How can a small helical protein grip a surface that mixes oily side chains with polar and acidic ones? Burying nonpolar surface is favorable, but a polar group stripped of water needs a new partner. That is the problem posed by this target, a DUF2004 domain-containing protein from Bacteroidota (possibly just one domain of it), where strands and loops make up the site.

Target sequence: MIPYLIPFERVGEFILNDSIENYIHLFLFTIEDHSNQEAPSVNYSIDQPEMTLFVNNKIIESIACYEELLYKGKNLIGMTIADFINHIGENYYGEIDELNFEDDNIPQFVYQFESVDLQVWVKGDQGKIVTIIVSSY

Starting 64-residue minibinder: MLTDKEKALKVYSLLQQAGKAAHTAKQYINIMGLTNPGDKLKILVKFAERIPEFSDELKEILEA

Predicted complex (target, then binder):
């Protein structure tokens, strides 16, 4: 699928706040069921492009993009945060959180772009975007 | 002096901010693939520490 972004609405064919049941027959998902956990989610993943739908009560709450997310003719994944700000025409809000993954000695920094509801994860000394989470909260 | 309508609007806004914080914490847990309760707790505490600021703001609004 082609993962084009319409902020607050969708990534490609996947519509935010829609029922996951509308998509189960269209895609071969790998499913991780964490519905019994203290932050419940059922995670539906595809490989081409690599994406994960975070689902709660059958509703798609957010979509993580790891390889490709297209906006105004460019892939947002792999941009620096400065190029991202210039391209999307919006700024982040609030504190930049530093998070460390187990088995990875390179921290990631998380930027919240509230005006477009994008959560942007940046890694490495070049500050490149590695993950964007799309929501309509 | 704030009216009851103004106080209600401010308190509703604070509740929305708390909901957003919980949503954001869940996104971190999900993206990091955290399954250990201790690791999840660290993320939840990060956002819970922001709640005392909301409590102070709530008190100021109600007392205004």
């Amino acid at each position: 699928m082609i993962p084009y972004l319409i902020p607050f609405e969708r990534v490609g064919e996947f519509i935010l706040n829609d029922s996951i049941e509308n998509y189960i027959h269209l895609f071969l998902f790998t499913i991780e069921d964490h519905s019994n956990q203290e932050a419940p989610s059922v995670n539906y993943s595809i490989d081409q492009p690599e994406m994960t739908l975070f689902v709660n009560n059958k509703i798609i709450e957010s979509i993580a993009c790891y390889e490709e997310l297209l906006y105004k003719g460019k892939n947002l994944i792999g941009m620096t945060i400065a190029d991202f700000i210039n391209h999307i025409g919006e700024n982040y809000y609030g504190e930049i959180d530093e998070l460390n993954f187990e088995d990875d000695n390179i921290p990631q920094f998380v930027y919240q772009f509230e005006s477009v509801d994008l959560q942007v994860w940046v890694k490495g000394d070049q500050g490149k975007i590695v993950t964007i989470i799309v929501s309509s909260y | 002096m704030l009216t009851d309508k103004e106080k209600a609007l401010k308190v509703y806004s604070l509740l929305q901010q708390a909901g957003k914080a919980a949503h954001t914490a869940k996104q971190y847990i999900n993206i990091m693939g955290l399954t250990n309760p201790g690791d999840k707790l660290k993320i939840l505490v990060k956002f819970a520490e922001r709640i005392p600021e909301f409590s102070d703001e709530l008190k100021e609004i109600l007392e205004a």

All structures and changes in binding here come from computation, not measurement. Every mutation is in the binder, and each variant is built on and compared with the baseline, the best design so far.

Problem: What does Asn30Lys, in helix 2, do?

Solution: It scores about level with the baseline and is set aside. Asn30 rests against target Phe54; lysine keeps this, reaches target Ser41 and forms a salt bridge with target Glu61. However, binder Gly19 and Lys20 lose their backbone hydrogen bonds to target Tyr137, which may offset the gain.

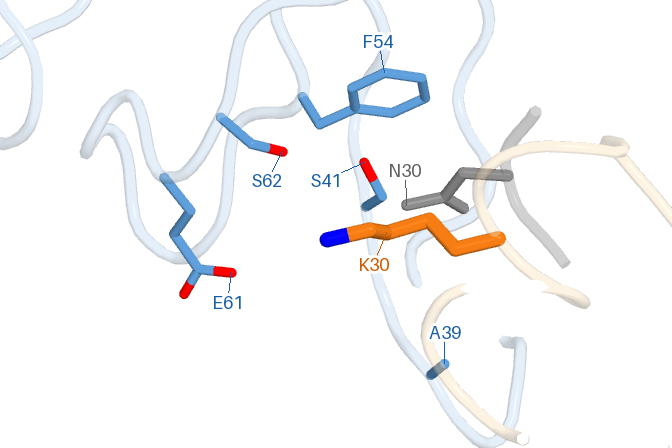
Asn30Lys near target Ser41, Phe54 and Glu61, with the old side chain gray, the new one orange and target residues blue. Dashes in these pictures mark polar contacts in a single prediction; some don't hold up in repeat predictions, and the text doesn't count them.

Problem: How do Phe47Trp and Arg50Gln, in helix 3, fare together?

Solution: They rank far worse. In the baseline, Phe47 grazes target Asp97 and Arg50 forms a salt bridge with it. The variant has no reliable modelled placement, so added bulk and lost charge cannot be told apart as causes.

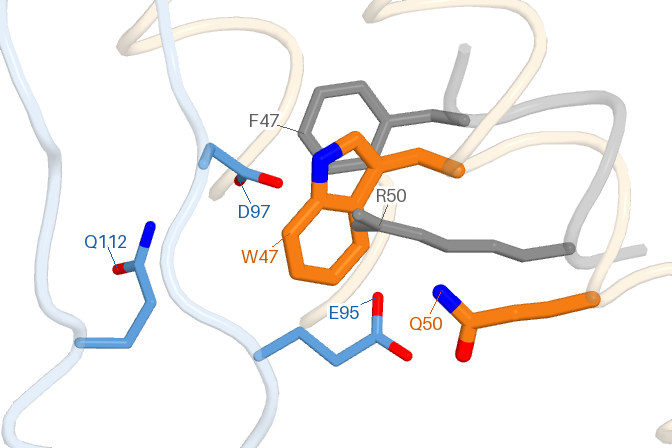
Phe47Trp and Arg50Gln with target Glu95, Asp97 and Gln112.

Problem: What follows from Lys26Leu with Tyr28Trp, both in helix 2?

Solution: The pair is predicted to diminish binding greatly. Leu26 still touches target Ala39, but lacks lysine's salt bridge to target Glu61 and hydrogen bond to the target's Pro40 backbone. Trp28 keeps most of tyrosine's packing, yet trades hydrogen bonds with target Asp97 and Gln112 for one with Gln119. Either polar loss could matter.

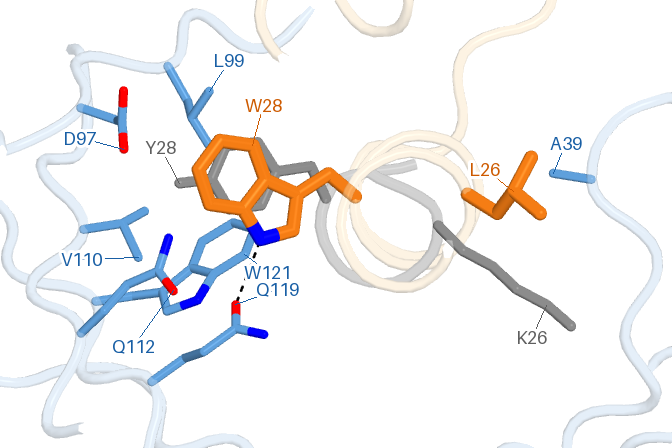
Lys26Leu and Tyr28Trp with target Ala39, Asp97, Gln112, Gln119 and Trp121.

Problem: And Tyr28Ala alone?

Solution: It scores far below the baseline, with no dependable bound structure. Besides its hydrogen bonds, Tyr28 lies against target Leu99, Val110 and Trp121. A methyl group can supply neither the ring's surface nor its hydroxyl, which suggests that this tyrosine is an anchor.

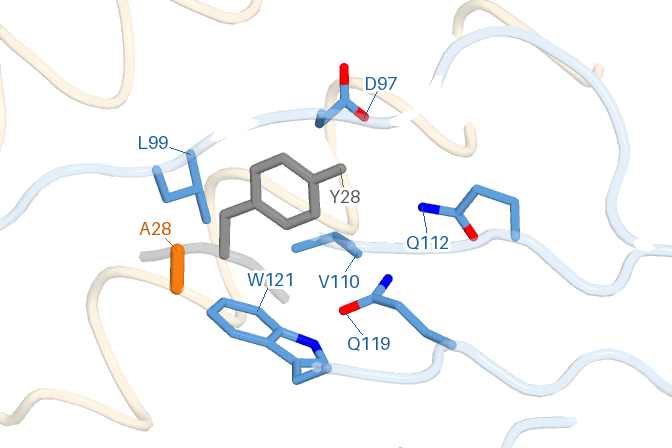
Tyr28Ala with target Asp97, Leu99, Val110, Gln112 and Trp121.

Problem: What happens with Lys20Trp and Met32Val, in helix 2?

Solution: The variant is a much poorer predicted binder, and its placement is uncertain. Lys20 pairs with target Asp117 and contacts Tyr137, while Met32 nestles against target Leu99, Phe101 and Trp121. Removing the charge or shortening the nonpolar chain could each be responsible.

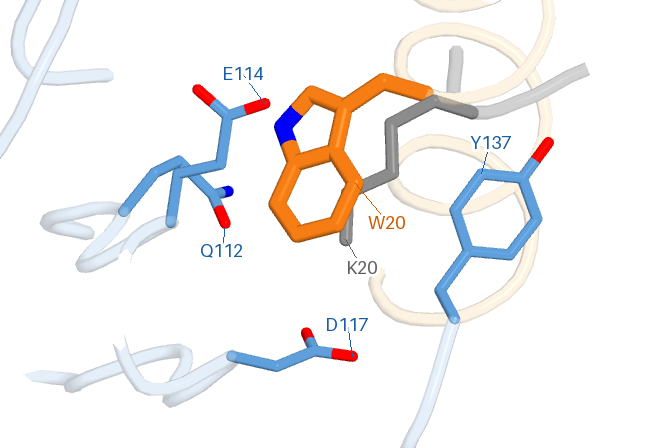
Lys20Trp with target Glu114, Asp117 and Tyr137.

Problem: How does Met32Tyr compare?

Solution: It is predicted to destabilize the complex severely, and no convincing arrangement emerges. Flexible methionine can bend to fit among target Leu99, Phe101 and Trp121. A rigid ring with a polar tip probably cannot.

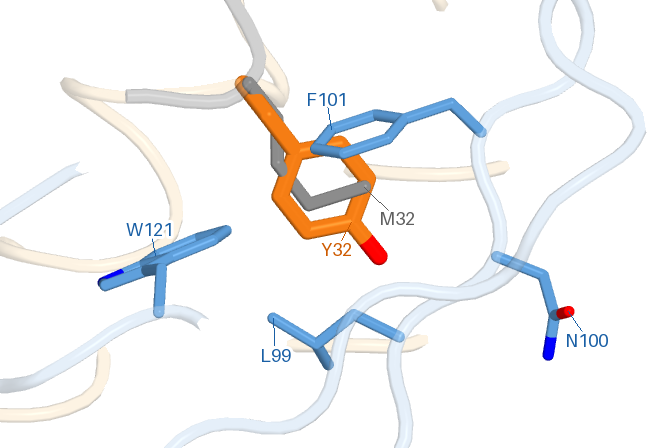
Met32Tyr with target Leu99, Phe101 and Trp121.

Problem: What is the effect of Lys26Arg?

Solution: Predicted binding is about unchanged, so Lys26 stays. Arginine preserves the bonds to target Glu61 and the Pro40 backbone, while leaning on target Asn56 instead of Ala39. Either long, positive side chain seems to serve. Binder Arg50 also loses its salt bridge to target Asp97, at no evident net cost.

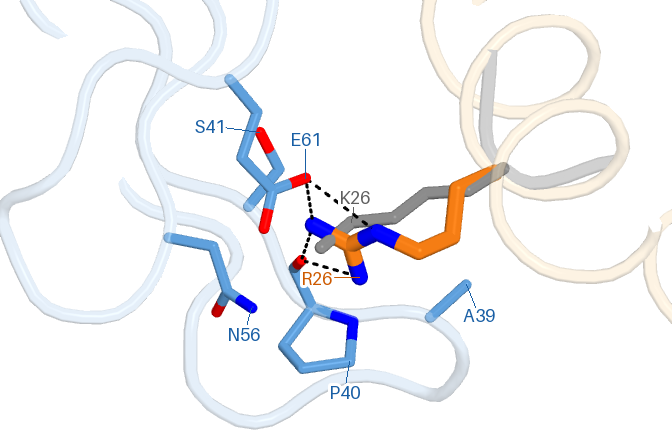
Lys26Arg with target Ala39, Pro40, Asn56 and Glu61.

Problem: Where do Leu9Glu, in helix 1, and His23Phe, in helix 2, leave the design?

Solution: They are predicted to boost binding, and both enter the baseline. His23 lies against target Tyr137; phenylalanine also covers target Glu61 and Ser135. Position 9 has no lasting target contact before or after. The less polar ring is a plausible cause, although neither mutation is tested alone.

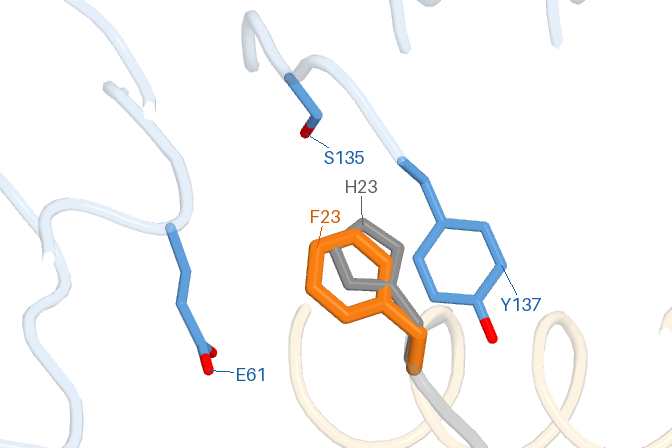
His23Phe with target Glu61, Ser135 and Tyr137.

Problem: What comes of Gln27His, in helix 2, with Met32Asp?

Solution: This variant ranks much worse and cannot be placed with confidence. Gln27 hydrogen-bonds to target Gln119 and Ser135, which histidine may not reach in the same way. Asp32 would bring a charge to the nonpolar patch that methionine covers. Both could contribute.

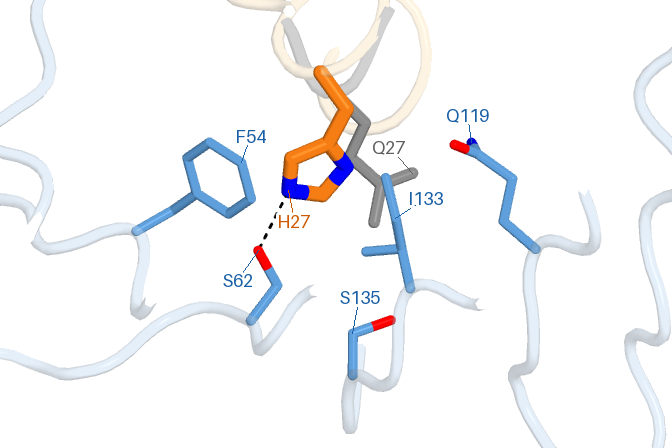
Gln27His with target Gln119, Ile133 and Ser135.

Problem: How does Gly19Ile, in helix 2, do alongside Asn30Val?

Solution: The combination scores well below the baseline. Ile19 touches target Tyr137, but the backbone hydrogen bonds from binder positions 19 and 20 to that residue disappear. Val30 keeps target Phe54 and adds Ser41. Binder Phe23 and Gln27 also lose some packing, hinting that one or both branched side chains shift the helix.

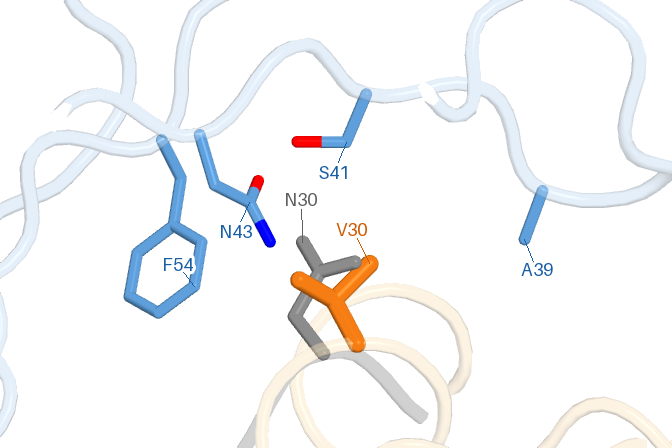
Asn30Val with target Ser41, Asn43 and Phe54.

Problem: What does Met32Leu change?

Solution: It gives a poorer predicted binder. Leucine retains target Phe101 and Trp121 but loses Leu99. It is just as nonpolar as methionine, so reach and shape probably explain the difference.

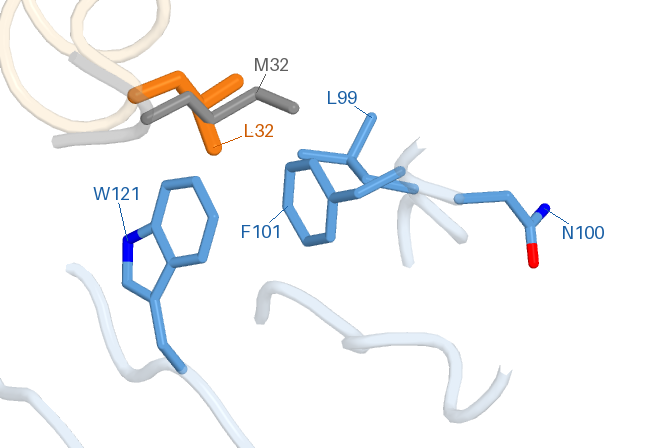
Met32Leu with target Leu99, Phe101 and Trp121.

Problem: What about Gln16Val, in helix 1, with Arg50Thr?

Solution: The variant ranks about the same and is not kept. Gln16 only brushes target Tyr137, Arg50 has no persistent partner in this baseline, and neither replacement engages the target. Around target Glu38, binder Lys5 gains a salt bridge and Ala8 a contact, but Glu9 brings a like charge close and Lys40 loses a backbone hydrogen bond.

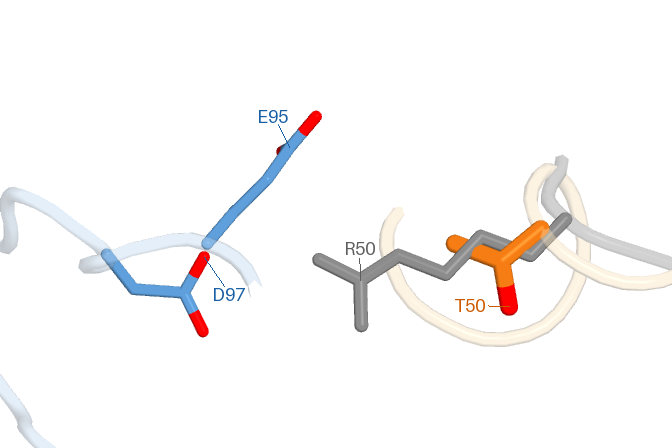
Arg50Thr with target Glu95 and Asp97.

Problem: How does Gly19Ile fare with Gln27Leu?

Solution: The pair is predicted to destabilize the complex substantially. Ile19 again exchanges a backbone hydrogen bond for packing against target Tyr137. Leu27 touches target Ile133 but cannot hydrogen-bond to Gln119 or Ser135. Both variants carrying Ile19 fare badly, which casts suspicion on it without isolating it.

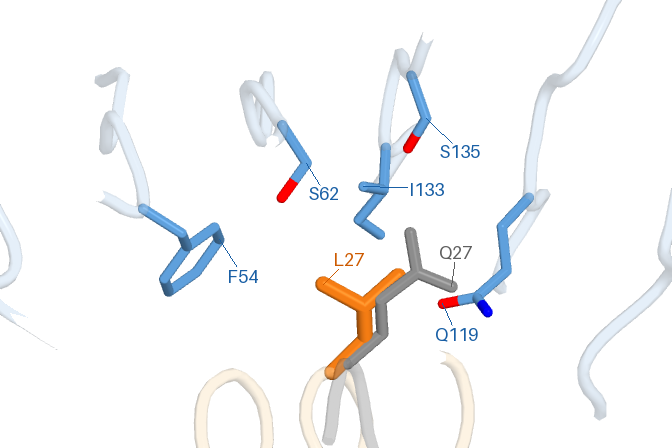
Gln27Leu with target Gln119, Ile133 and Ser135.

Problem: What results from Gln27Arg with Tyr28Asp?

Solution: The variant falls far below the baseline and yields no trustworthy model of the complex. It replaces Gln27's amide and strips away Tyr28's ring. Asp28 would also put a negative charge near target Asp97, where repulsion is likely.

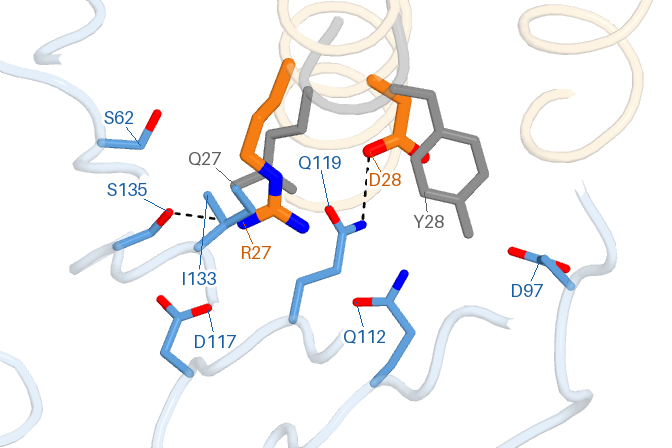
Gln27Arg and Tyr28Asp with target Asp97, Gln112, Gln119 and Ser135.

Problem: And Gln27Arg by itself?

Solution: It ranks worse, though less severely than the pair, implicating Tyr28Asp in that larger drop. Arginine keeps the hydrogen bond to target Ser135 and gains a salt bridge with Asp117, but loses target Gln119. The new charge pair apparently cannot make up for glutamine's fit.

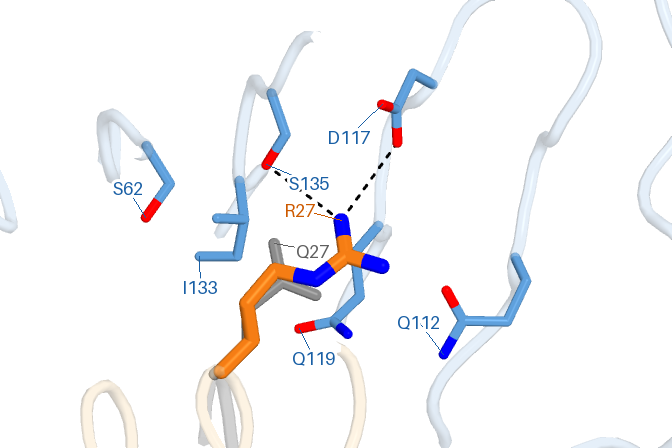
Gln27Arg with target Asp117, Gln119 and Ser135.

Problem: What does Met32Thr do?

Solution: It is predicted to diminish binding. Like leucine, threonine contacts target Phe101 and Trp121 but misses Leu99, again suggesting that reach matters. Binder Leu34 now meets target Phe101, and binder Lys46 meets target Leu99, without making good the loss.

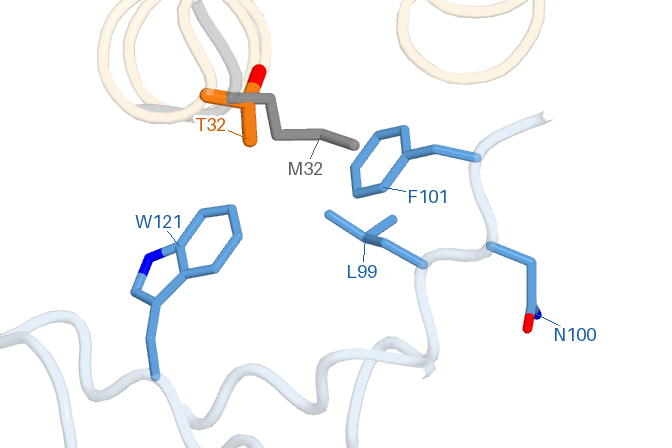
Met32Thr with target Leu99, Phe101 and Trp121.

Problem: How do Thr24Ile, in helix 2, and Gly38Ala, in helix 3, compare?

Solution: They score above the baseline and are both carried forward. Thr24 scarcely reaches target Gln112 and Gln119, whereas the larger isoleucine settles against Gln112. Position 38 has no regular target contact either way, but alanine generally favors a helix more than glycine does. Either could help. Contacts around target Glu38 shift as in the neutral Gln16Val and Arg50Thr variant, so they are an unlikely explanation.

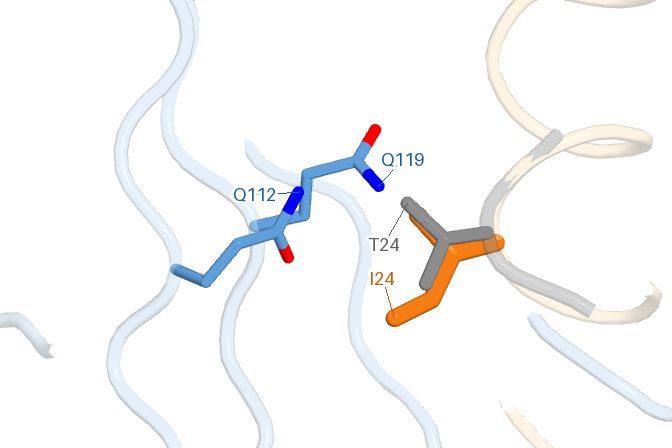
Thr24Ile with target Gln112 and Gln119.

Problem: What is the effect of Asn36Asp, in a binder loop?

Solution: It scores much the same, and Asn36 stays. Neither side chain makes sustained contact with the target, so the added charge probably faces water.

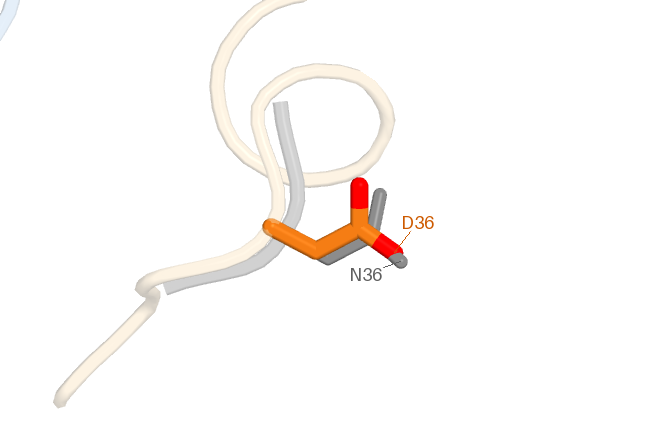
Asn36Asp, with no target residue close enough to be drawn.

Problem: What follows from Gly19Pro?

Solution: It is predicted to stabilize the complex and joins the baseline. Proline only skims target Tyr137 and gives up glycine's backbone hydrogen bond, while binder Lys40 regains its bond to the backbone of target Glu38. These contacts do not clearly explain the gain. Proline may stiffen the start of helix 2 in a way that isoleucine cannot.

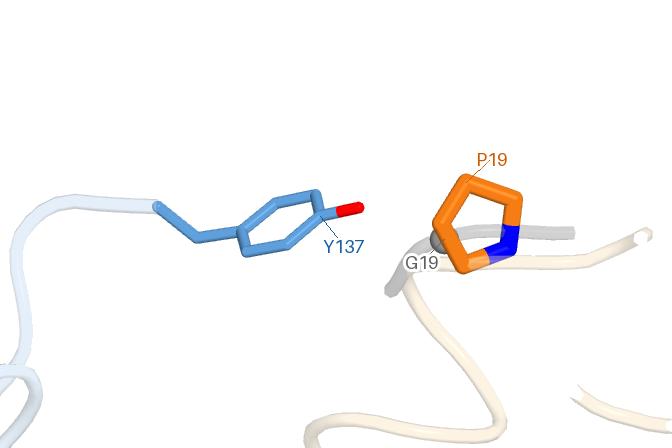
Gly19Pro with target Tyr137.

This variant is the best overall, combining Leu9Glu, Gly19Pro, His23Phe, Thr24Ile and Gly38Ala. It ranks far better than the starting design, and its interface is predicted with confidence.

Final sequence: MLTDKEKAEKVYSLLQQAPKAAFIAKQYINIMGLTNPADKLKILVKFAERIPEFSDELKEILEA

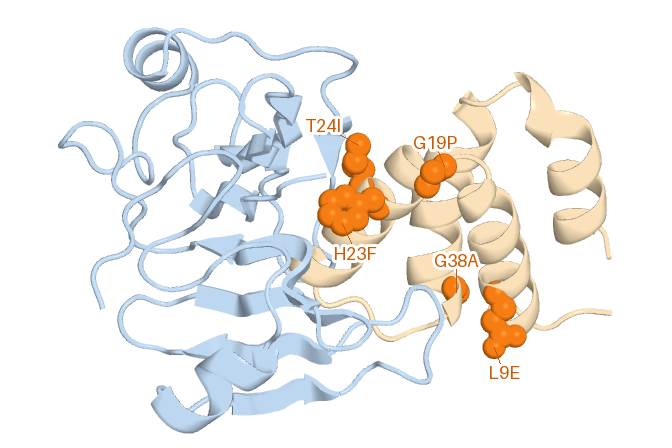
The whole final complex, with the target pale blue, the binder pale orange and side chains that differ from the start as orange spheres.

The predictions favor a binder whose helix 2 carries the interface. Tyr28 supplies a ring for target Leu99, Val110 and Trp121, along with hydrogen bonds to Asp97 and Gln112. Position 32 needs a long, flexible, nonpolar chain, with methionine spanning target Leu99, Phe101 and Trp121. Position 27 prefers glutamine's neutral amide for target Gln119 and Ser135. Binder Ile31, never varied, covers target Phe54, Trp121 and Ile133.

Around this core, the predictions favor proline at binder position 19 and lysine or arginine at 26, facing target Glu61. Phe23 against target Tyr137 and Ile24 near target Gln112 also appear suitable, though each arrives with a second mutation. Binder Lys5, Lys20, Lys40, Lys46 and Arg50 meet acidic target residues in the final model, but their individual worth is unproven.

The predictions argue against replacing Tyr28, against branched or aromatic side chains at 32 and, less certainly, against isoleucine at 19. They also discourage giving up a well-fitted hydrogen bond just to gain a salt bridge.